User: The target is the bacterial flagellar secretion chaperone FliS: MVKTVYNYLENQVKNADPLDLVIMLYGKAIACLKISKNTIEAGLNTPEDVKKKAENLSKATEIIAYLQGSLNFEKGGEIAKNLNEVYQTLLNELLVANSRNDVQKIADSIEVLEKLKKTWEELKCQDQT
The starting antibody Fv is: VH: EVQLQQSGAELVKPGASVKLSCTASGFTFTDYYMHWVKQRPEQGLEWIGRISPGSGDTRYDPKFQGKATITADTSSNSAYLQVSSLTSEDTAVYYCARRRSPPFAMDYWGQGTSVTVSS VL: DIQMTQTTSSLSASLGDRVTISCRASQDLFVFLNWYQQKPDGTVKLLIYYAEKLHSGVPSRFSGSGSGTDYSLTISNLEQEDVATYFCQQDLGTAWTFGGGTKLEIK

Predicted complex (target, then binder):
Amino acid sequence: MVKTVYNYLENQVKNADPLDLVIMLYGKAIACLKISKNTIEAGLNTPEDVKKKAENLSKATEIIAYLQGSLNFEKGGEIAKNLNEVYQTLLNELLVANSRNDVQKIADSIEVLEKLKKTWEELKCQDQT
Amino acid sequence: EVQLQQSGAELVKPGASVKLSCTASGFTFTDYYMHWVKQRPEQGLEWIGRISPGSGDTRYDPKFQGKATITADTSSNSAYLQVSSLTSEDTAVYYCARRRSPPFAMDYWGQGTSVTVSS
Amino acid sequence: DIQMTQTTSSLSASLGDRVTISCRASQDLFVFLNWYQQKPDGTVKLLIYYAEKLHSGVPSRFSGSGSGTDYSLTISNLEQEDVATYFCQQDLGTAWTFGGGTKLEIK
């Protein structure tokens, strides 16, 4: 079951242009953060809840770190430097959010990612028209 | 109620220094960056720098490096701006503002402190 | 560093008008653009953040739009209390530069 979902996702990656990959990674990170946020809001009643919250925050931070590590500073210049600062800010905030179960920090991070994702989607549309 | 109360107006001589204060209430002081912004008469807003009150970490616009010093005291919930070697170019209103990161905005501003540099 | 340009330094409008104030950035801001209102008494308040989101307590006649390098603030149904100078500000990365401001007056 996990391999089947992974294979589907891998096939999407093989067929996507680089911008589509970025948009899909943003979507995955946002989904993981929403799961963590919802699990905290439900009360973290069992050890399984705490594990679910921590694993989904970890997945989101791994995706954000991957996006940060993929920045091209030679071609991107100051834009890449500024995006690097945004990603680093999110990684720092989510580390604190995980340790404190801080729903507001997770929500604020989701909002940043959603705004950036929309920017990438708009850029994709401009390039295709 | 969120408040940023700034110190009173200053009339100072060229070559002196001035230290301005900004006292926070109604929120957790260490959760926010404290920013300082300069506005010369009939001019726009100019970012000076900011501090993280908990860590003391600072960042400055390069044009204010060595001119401005930002500090904070968490026991009094206060941020400070010191402006040294005053000239007529330093005559301005100085604002403090809080900023969370994220959300990426200066969502509350102090009332401003007028500094007049006069011989 | 990111330069912010408001080419209109002053504009005059009538009560009830719809006004648009423009702001241009020297590089893509990814919608990390804020609008501030400075009243004649010097009071500064946040209006809009993330290009379009209204700050708490801001009247709905204020709206923001734009992306990339081009942004605008729109005030619908202009009221006397809207007499102010409006500043855009980039909030991406390491310096927090402001536009030159647009002074709005009621004729």
């Amino acid at each position: 079951m996990v391999k089947t979902v992974y294979n589907y996702l891998e096939n999407q990656v093989k067929n996507a242009d680089p911008l589509d990959l970025v948009i899909m990674l943003y979507g995955k990170a946002i989904a993981c953060l929403k799961i963590s946020k919802n699990t905290i809001e439900a009360g973290l009643n069992t050890p399984e809840d705490v594990k679910k919250k921590a694993e989904n925050l970890s997945k989101a931070t791994e995706i954000i770190a991957y996006l940060q590590g993929s920045l091209n500073f030679e071609k991107g210049g100051e834009i890449a430097k500024n995006l690097n600062e945004v990603y680093q800010t999110l990684l720092n905030e989510l580390l604190v959010a995980n340790s404190r179960n801080d729903v507001q920090k997770i929500a604020d991070s989701i909002e940043v990612l959603e705004k950036l994702k929309k920017t990438w989607e708009e850029l994709k549309c401009q390039d295709q028209t | 109620e969120v408040q940023l109360q700034q110190s009173g107006a200053e009339l100072v001589k060229p070559g002196a220094s001035v230290k301005l204060s900004c006292t926070a209430s109604g929120f957790t002081f260490t959760d926010y960056y404290m920013h300082w912004v300069k506005q010369r008469p009939e001019q726009g807003l100019e970012w000076i720098g900011r501090i993280s009150p908990g860590s003391g970490d600072t960042r400055y616009d390069p044009k204010f490096q060595g001119k401005a010093t930002i500090t904070a005291d968490t026991s009094s919930n206060s941020a400070y701006l010191q402006v040294s070697s005053l000239t007529s170019e330093d005559t301005a209103v100085y604002y403090c503002a809080r900023r969370r990161s994220p959300p990426f905005a200066m969502d509350y501003w102090g009332q401003g402190t007028s500094v007049t540099v006069s011989s | 560093d990111i330069q912010m340009t408001q080419t209109t330094s002053s504009l005059s409008a009538s009560l009830g008008d719809r006004v648009t104030i423009s702001c241009r950035a020297s590089q893509d801001l990814f919608v990390f653009l804020n609008w501030y209102q400075q009243k004649p008494d010097g009071t500064v308040k946040l209006l809009i953040y993330y290009a379009e989101k209204l700050h708490s307590g801001v009247p709905s006649r204020f709206s923001g739009s734009g992306s990339g390098t081009d942004y605008s603030l729109t005030i619908s149904n202009l009221e006397q209390e809207d007499v102010a100078t409006y500043f855009c500000q980039q909030d991406l990365g390491t310096a927090w530069t402001f536009g030159g401001g647009t002074k709005l007056e009621i004729k």

Advisor: Every structure and outcome here comes from computational prediction, not from an assay.

User: Numbering each chain sequentially, step one changes light-chain valine 31, which rests against target Lys115, to aspartate. Does binding drop?

Advisor: Yes, predicted binding drops sharply, and no reliable bound arrangement emerges. Valine probably suits the lysine's hydrocarbon stem, where aspartate would be costly to shield from water. The starting design remains the incumbent.

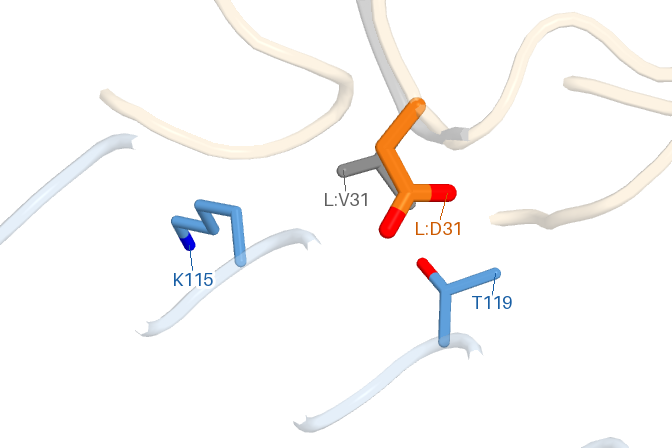
Light-chain valine 31 (gray) to aspartate (orange), overlaid on the earlier pose, with target Lys115 and Thr119 in blue. Dashes in these pictures mark polar contacts in a single prediction; some don't hold up in repeat predictions, and the text doesn't count them.

User: Light-chain Phe30 contacts target Ile79, Leu83, Leu116, Thr119 and Trp120. How would phenylalanine 30 to leucine change engagement?

Advisor: It strengthens predicted engagement and becomes the incumbent. Leucine keeps only target Ile79, Leu83 and Trp120. Elsewhere, heavy-chain Asp31 gains a salt bridge to target Arg100, heavy-chain Pro102 reaches target Leu90, and light-chain Phe32 reaches target Val86, while heavy-chain Pro103 leaves target Asp108. The smaller hydrophobic side chain may let the whole antibody settle better.

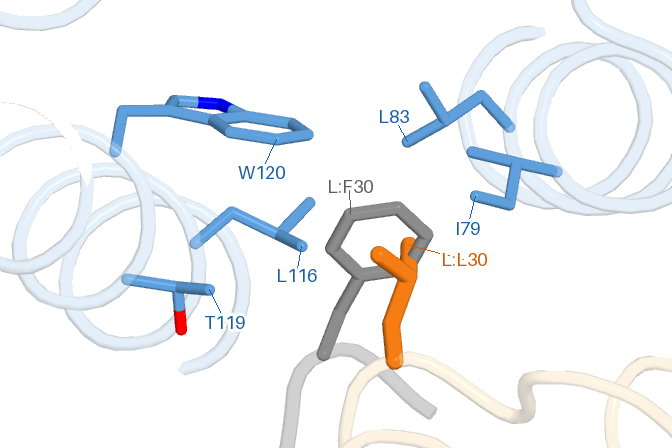
Light-chain phenylalanine 30 to leucine, with target Ile79, Leu83, Leu116, Thr119 and Trp120.

User: Light-chain Glu52 lies against target Lys115 and forms a salt bridge with it. Suppose glutamate 52 to aspartate were introduced. What would happen?

Advisor: Binding is expected to weaken. The salt bridge survives but the packing goes, probably because aspartate is one carbon shorter. Glutamate stays.

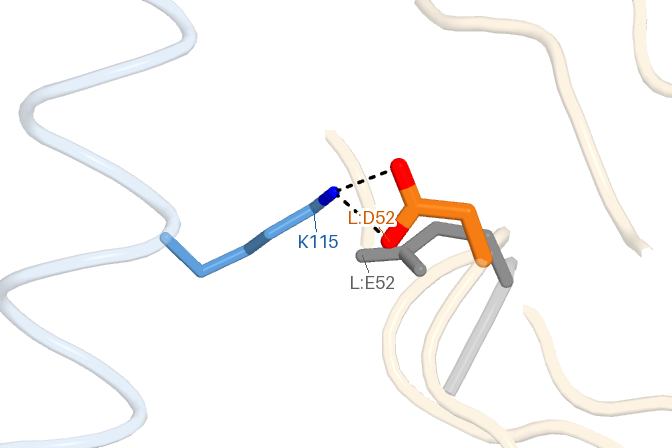
Light-chain glutamate 52 to aspartate, with target Lys115.

User: Light-chain Thr94 leans on target Glu85. Judge threonine 94 to proline: does binding drop?

Advisor: Yes, it falls steeply in the prediction, leaving no trustworthy complex. Proline restricts the backbone and may distort this loop, CDR-L3. The incumbent stands.

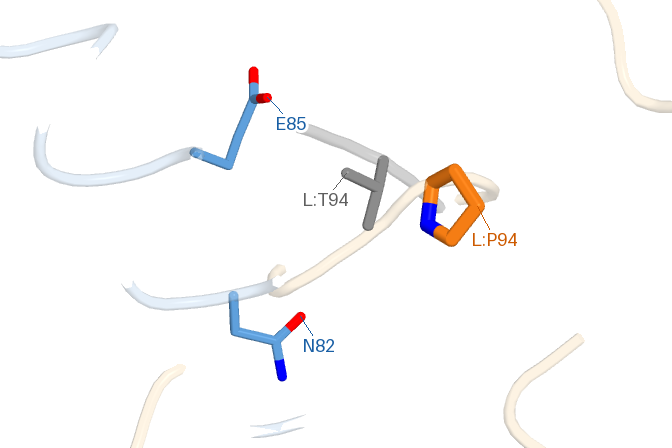
Light-chain threonine 94 to proline, overlaid on the earlier pose, with target Asn82 and Glu85.

User: Light-chain Tyr49, in the framework, presses against target Glu111 and hydrogen-bonds to it, while light-chain Gly93 grazes target Glu85. How would tyrosine 49 to threonine plus glycine 93 to asparagine change engagement?

Advisor: The pair greatly weakens modelled engagement and is set aside. The antibody's placement becomes uncertain. Threonine may fall short of target Glu111, or the loop may need glycine's flexibility, but this step cannot separate the two.

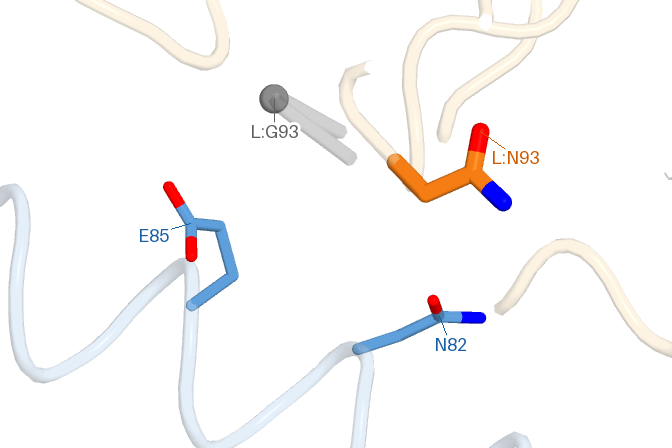
Light-chain glycine 93 to asparagine, overlaid on the earlier pose, with target Asn82 and Glu85.

User: Light-chain Phe32 sits against target Val86, Val112 and Leu116. Suppose phenylalanine 32 to tryptophan came with light-chain glycine 93 to leucine, beside target Glu85. What would happen?

Advisor: Predicted binding would be far weaker, with no dependable docking. Both substitutions add bulk, so crowding is plausible at either site. Neither is kept.

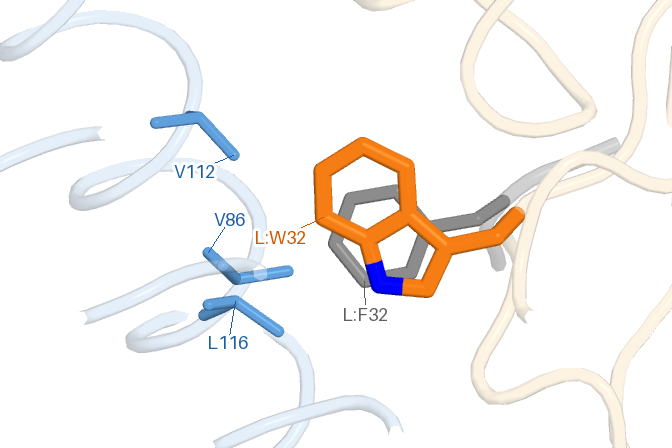
Light-chain phenylalanine 32 to tryptophan, overlaid on the earlier pose, with target Val86, Val112 and Leu116.

User: Heavy-chain Ser101, in CDR-H3, brushes target Thr89 and Glu93. Does binding drop with serine 101 to threonine?

Advisor: Yes, computed binding drops. Threonine makes the same faint contacts, so they do not explain the loss. Serine stays.

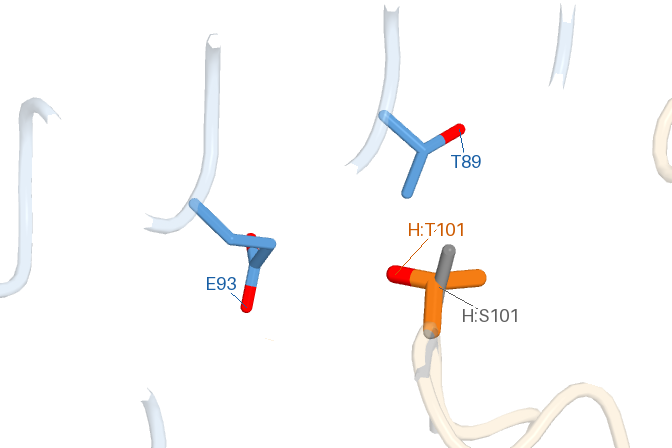
Heavy-chain serine 101 to threonine, with target Thr89 and Glu93.

User: Light-chain Leu30 touches target Ile79, Leu83 and Trp120, and light-chain Gly93 skims target Glu85. How would leucine 30 to methionine plus glycine 93 to tyrosine change engagement?

Advisor: They severely weaken predicted engagement, giving no convincing complex, and the incumbent holds. Three variants replacing this glycine now fare badly, which suggests little tolerance for a side chain there, although each carries another substitution.

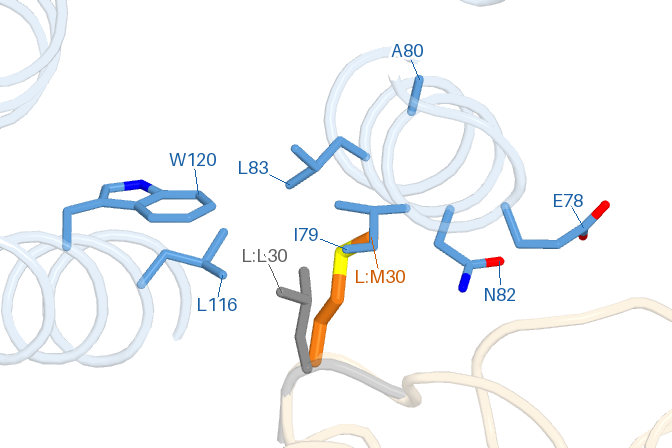
Light-chain leucine 30 to methionine, overlaid on the earlier pose, with target residues including Ile79, Leu83 and Trp120.

User: Heavy-chain Arg100 forms a salt bridge with target Asp108. Suppose arginine 100 to asparagine were introduced. What would happen?

Advisor: Binding is predicted to weaken greatly, and the bound geometry is unresolved. Short, neutral asparagine cannot supply that charge pairing, which probably helps anchor the loop. Arginine stays.

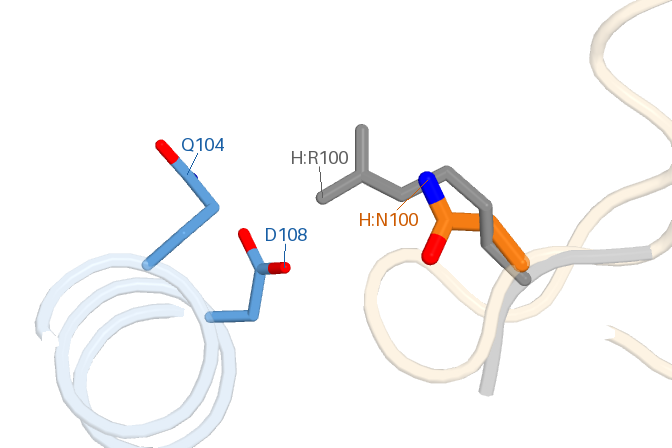
Heavy-chain arginine 100 to asparagine, overlaid on the earlier pose, with target Gln104 and Asp108.

User: Heavy-chain Pro102 meets target Leu90, Asp108 and Val112. Judge proline 102 to leucine: does binding drop?

Advisor: No, predicted binding climbs, making this the incumbent. Leucine contacts target Thr89, Asp108 and Val112. Heavy-chain Ser101 now nestles against target Glu93 with a hydrogen bond, and light-chain Asp28 gains a backbone hydrogen bond with target Asn82. Leucine may free the loop to adjust while keeping this position nonpolar.

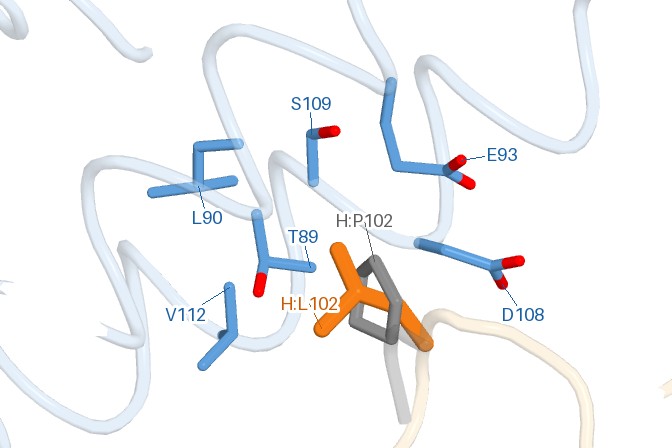
Heavy-chain proline 102 to leucine, with target residues including Thr89, Leu90, Asp108 and Val112.

User: Light-chain Tyr50 covers target Glu111, Val112 and Lys115. How would tyrosine 50 to isoleucine change engagement?

Advisor: It weakens modelled engagement sharply, with no reliable placement on the target. Branched isoleucine probably cannot span this stretch of helix as a flat ring does. Tyrosine stays.

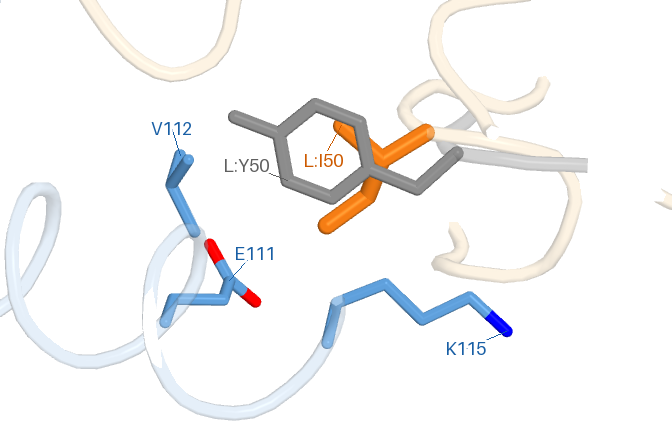
Light-chain tyrosine 50 to isoleucine, with target Glu111, Val112 and Lys115.

User: Suppose heavy-chain leucine 102, now against target Thr89, Asp108 and Val112, were changed to arginine. What would happen?

Advisor: Expected binding would be much weaker, and no credible complex forms. Despite nearby acidic residues, this partly hydrophobic site seems ill suited to a long, charged side chain. The incumbent keeps leucine.

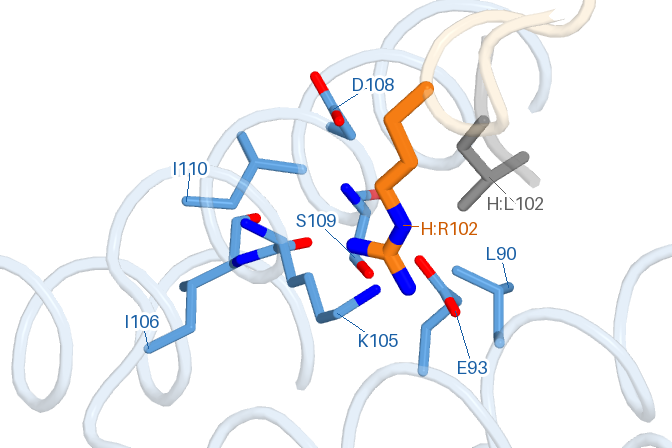
Heavy-chain leucine 102 to arginine, overlaid on the earlier pose, with target residues including Leu90, Glu93, Lys105 and Asp108.

User: Light-chain Tyr49 still packs and hydrogen-bonds with target Glu111. Does binding drop with tyrosine 49 to arginine?

Advisor: Yes, predicted binding drops a long way, so tyrosine stays. Arginine forms a salt bridge with target Glu111, and light-chain Glu52 gains one with target Lys118. However, heavy-chain Leu102 trades target Asp108 for Leu90, light-chain Asp28 loses its bond to target Asn82, and light-chain Leu92 leaves target Glu85. The added charge pairs apparently cannot replace the ring's fit.

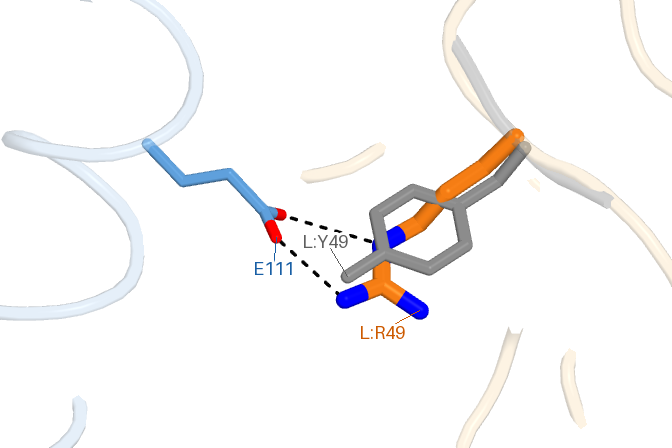
Light-chain tyrosine 49 to arginine, with target Glu111.

User: Light-chain Leu92 touches target Asn82 and Glu85, while light-chain Ala95 has no consistent partner. How would leucine 92 to phenylalanine plus alanine 95 to valine change engagement?

Advisor: They strengthen predicted engagement, and both enter the incumbent. Phenylalanine lies against target Ile79, Asn82 and Leu83, while valine makes no lasting contact. Heavy-chain Arg59 gains a salt bridge to target Glu85. Heavy-chain Leu102 exchanges target Asp108 and Val112 for Leu90, and light-chain Asp28 loses its bond to target Asn82. The ring's reach into a hydrophobic patch is a plausible cause, but neither substitution is tested alone.

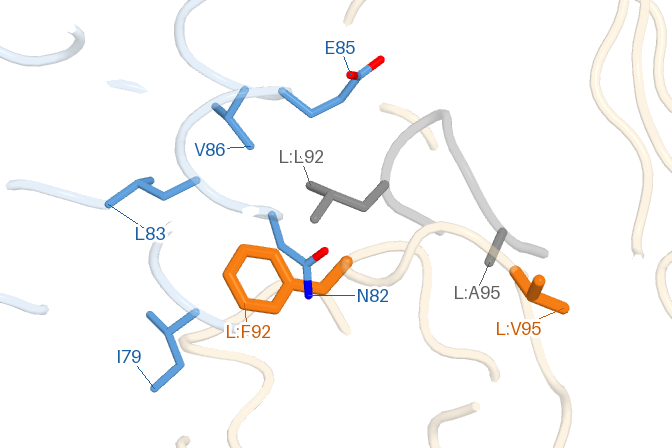
Light-chain leucine 92 to phenylalanine and alanine 95 to valine, with target Ile79, Asn82, Leu83, Glu85 and Val86.

User: Heavy-chain Leu102 now rests on target Thr89 and Leu90. Suppose leucine 102 to threonine were introduced. What would happen?

Advisor: Computed binding would weaken greatly. Threonine only grazes target Thr89 and Asp108, and is probably too short and polar for the site. Leucine stays.

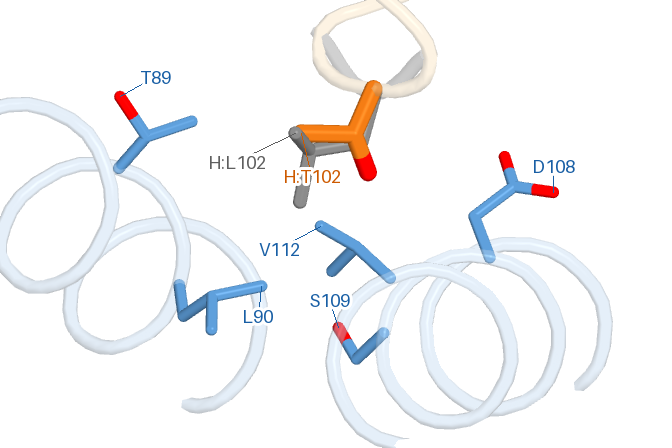
Heavy-chain leucine 102 to threonine, with target residues including Thr89, Leu90 and Asp108.

User: Which design is best overall?

Advisor: The incumbent, which combines heavy-chain proline 102 to leucine with light-chain phenylalanine 30 to leucine, leucine 92 to phenylalanine and alanine 95 to valine. Its predicted binding is far better than the starting design's, and its interface is modelled with confidence.

Its sequence is: VH: EVQLQQSGAELVKPGASVKLSCTASGFTFTDYYMHWVKQRPEQGLEWIGRISPGSGDTRYDPKFQGKATITADTSSNSAYLQVSSLTSEDTAVYYCARRRSLPFAMDYWGQGTSVTVSS VL: DIQMTQTTSSLSASLGDRVTISCRASQDLLVFLNWYQQKPDGTVKLLIYYAEKLHSGVPSRFSGSGSGTDYSLTISNLEQEDVATYFCQQDFGTVWTFGGGTKLEIK

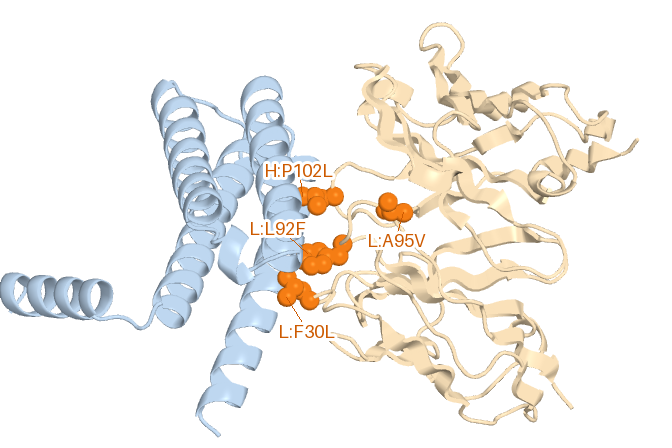
The final complex, with the target pale blue, the binder pale orange and side chains that differ from the start as orange spheres.

User: What does this target want from a binder?

Advisor: The predictions favor well-fitted nonpolar side chains against its helices. That means light-chain Leu30 on target Trp120, light-chain Phe92 on target Ile79 and Leu83, and light-chain Phe32 on target Val86, Val112 and Leu116. Heavy-chain Leu102 and Phe104 together cover target Val86, Thr89 and Leu90, while light-chain Tyr49 and Tyr50 lay aromatic rings around target Glu111.

They also favor matched polar partners: heavy-chain Asp31, Arg59, Arg100 and Ser101 meet target Arg100, Glu85, Asp108 and Glu93, respectively, and light-chain Glu52 meets target Lys115.

They disfavor charged or small polar residues at heavy-chain 102, threonine at heavy-chain 101 and losing heavy-chain Arg100. In the light chain, they disfavor aspartate at 31 or 52, replacing tyrosine at 49 or 50, and proline at 94. Enlarging light-chain Phe32 or Gly93 also looks risky, though that evidence comes only from paired substitutions.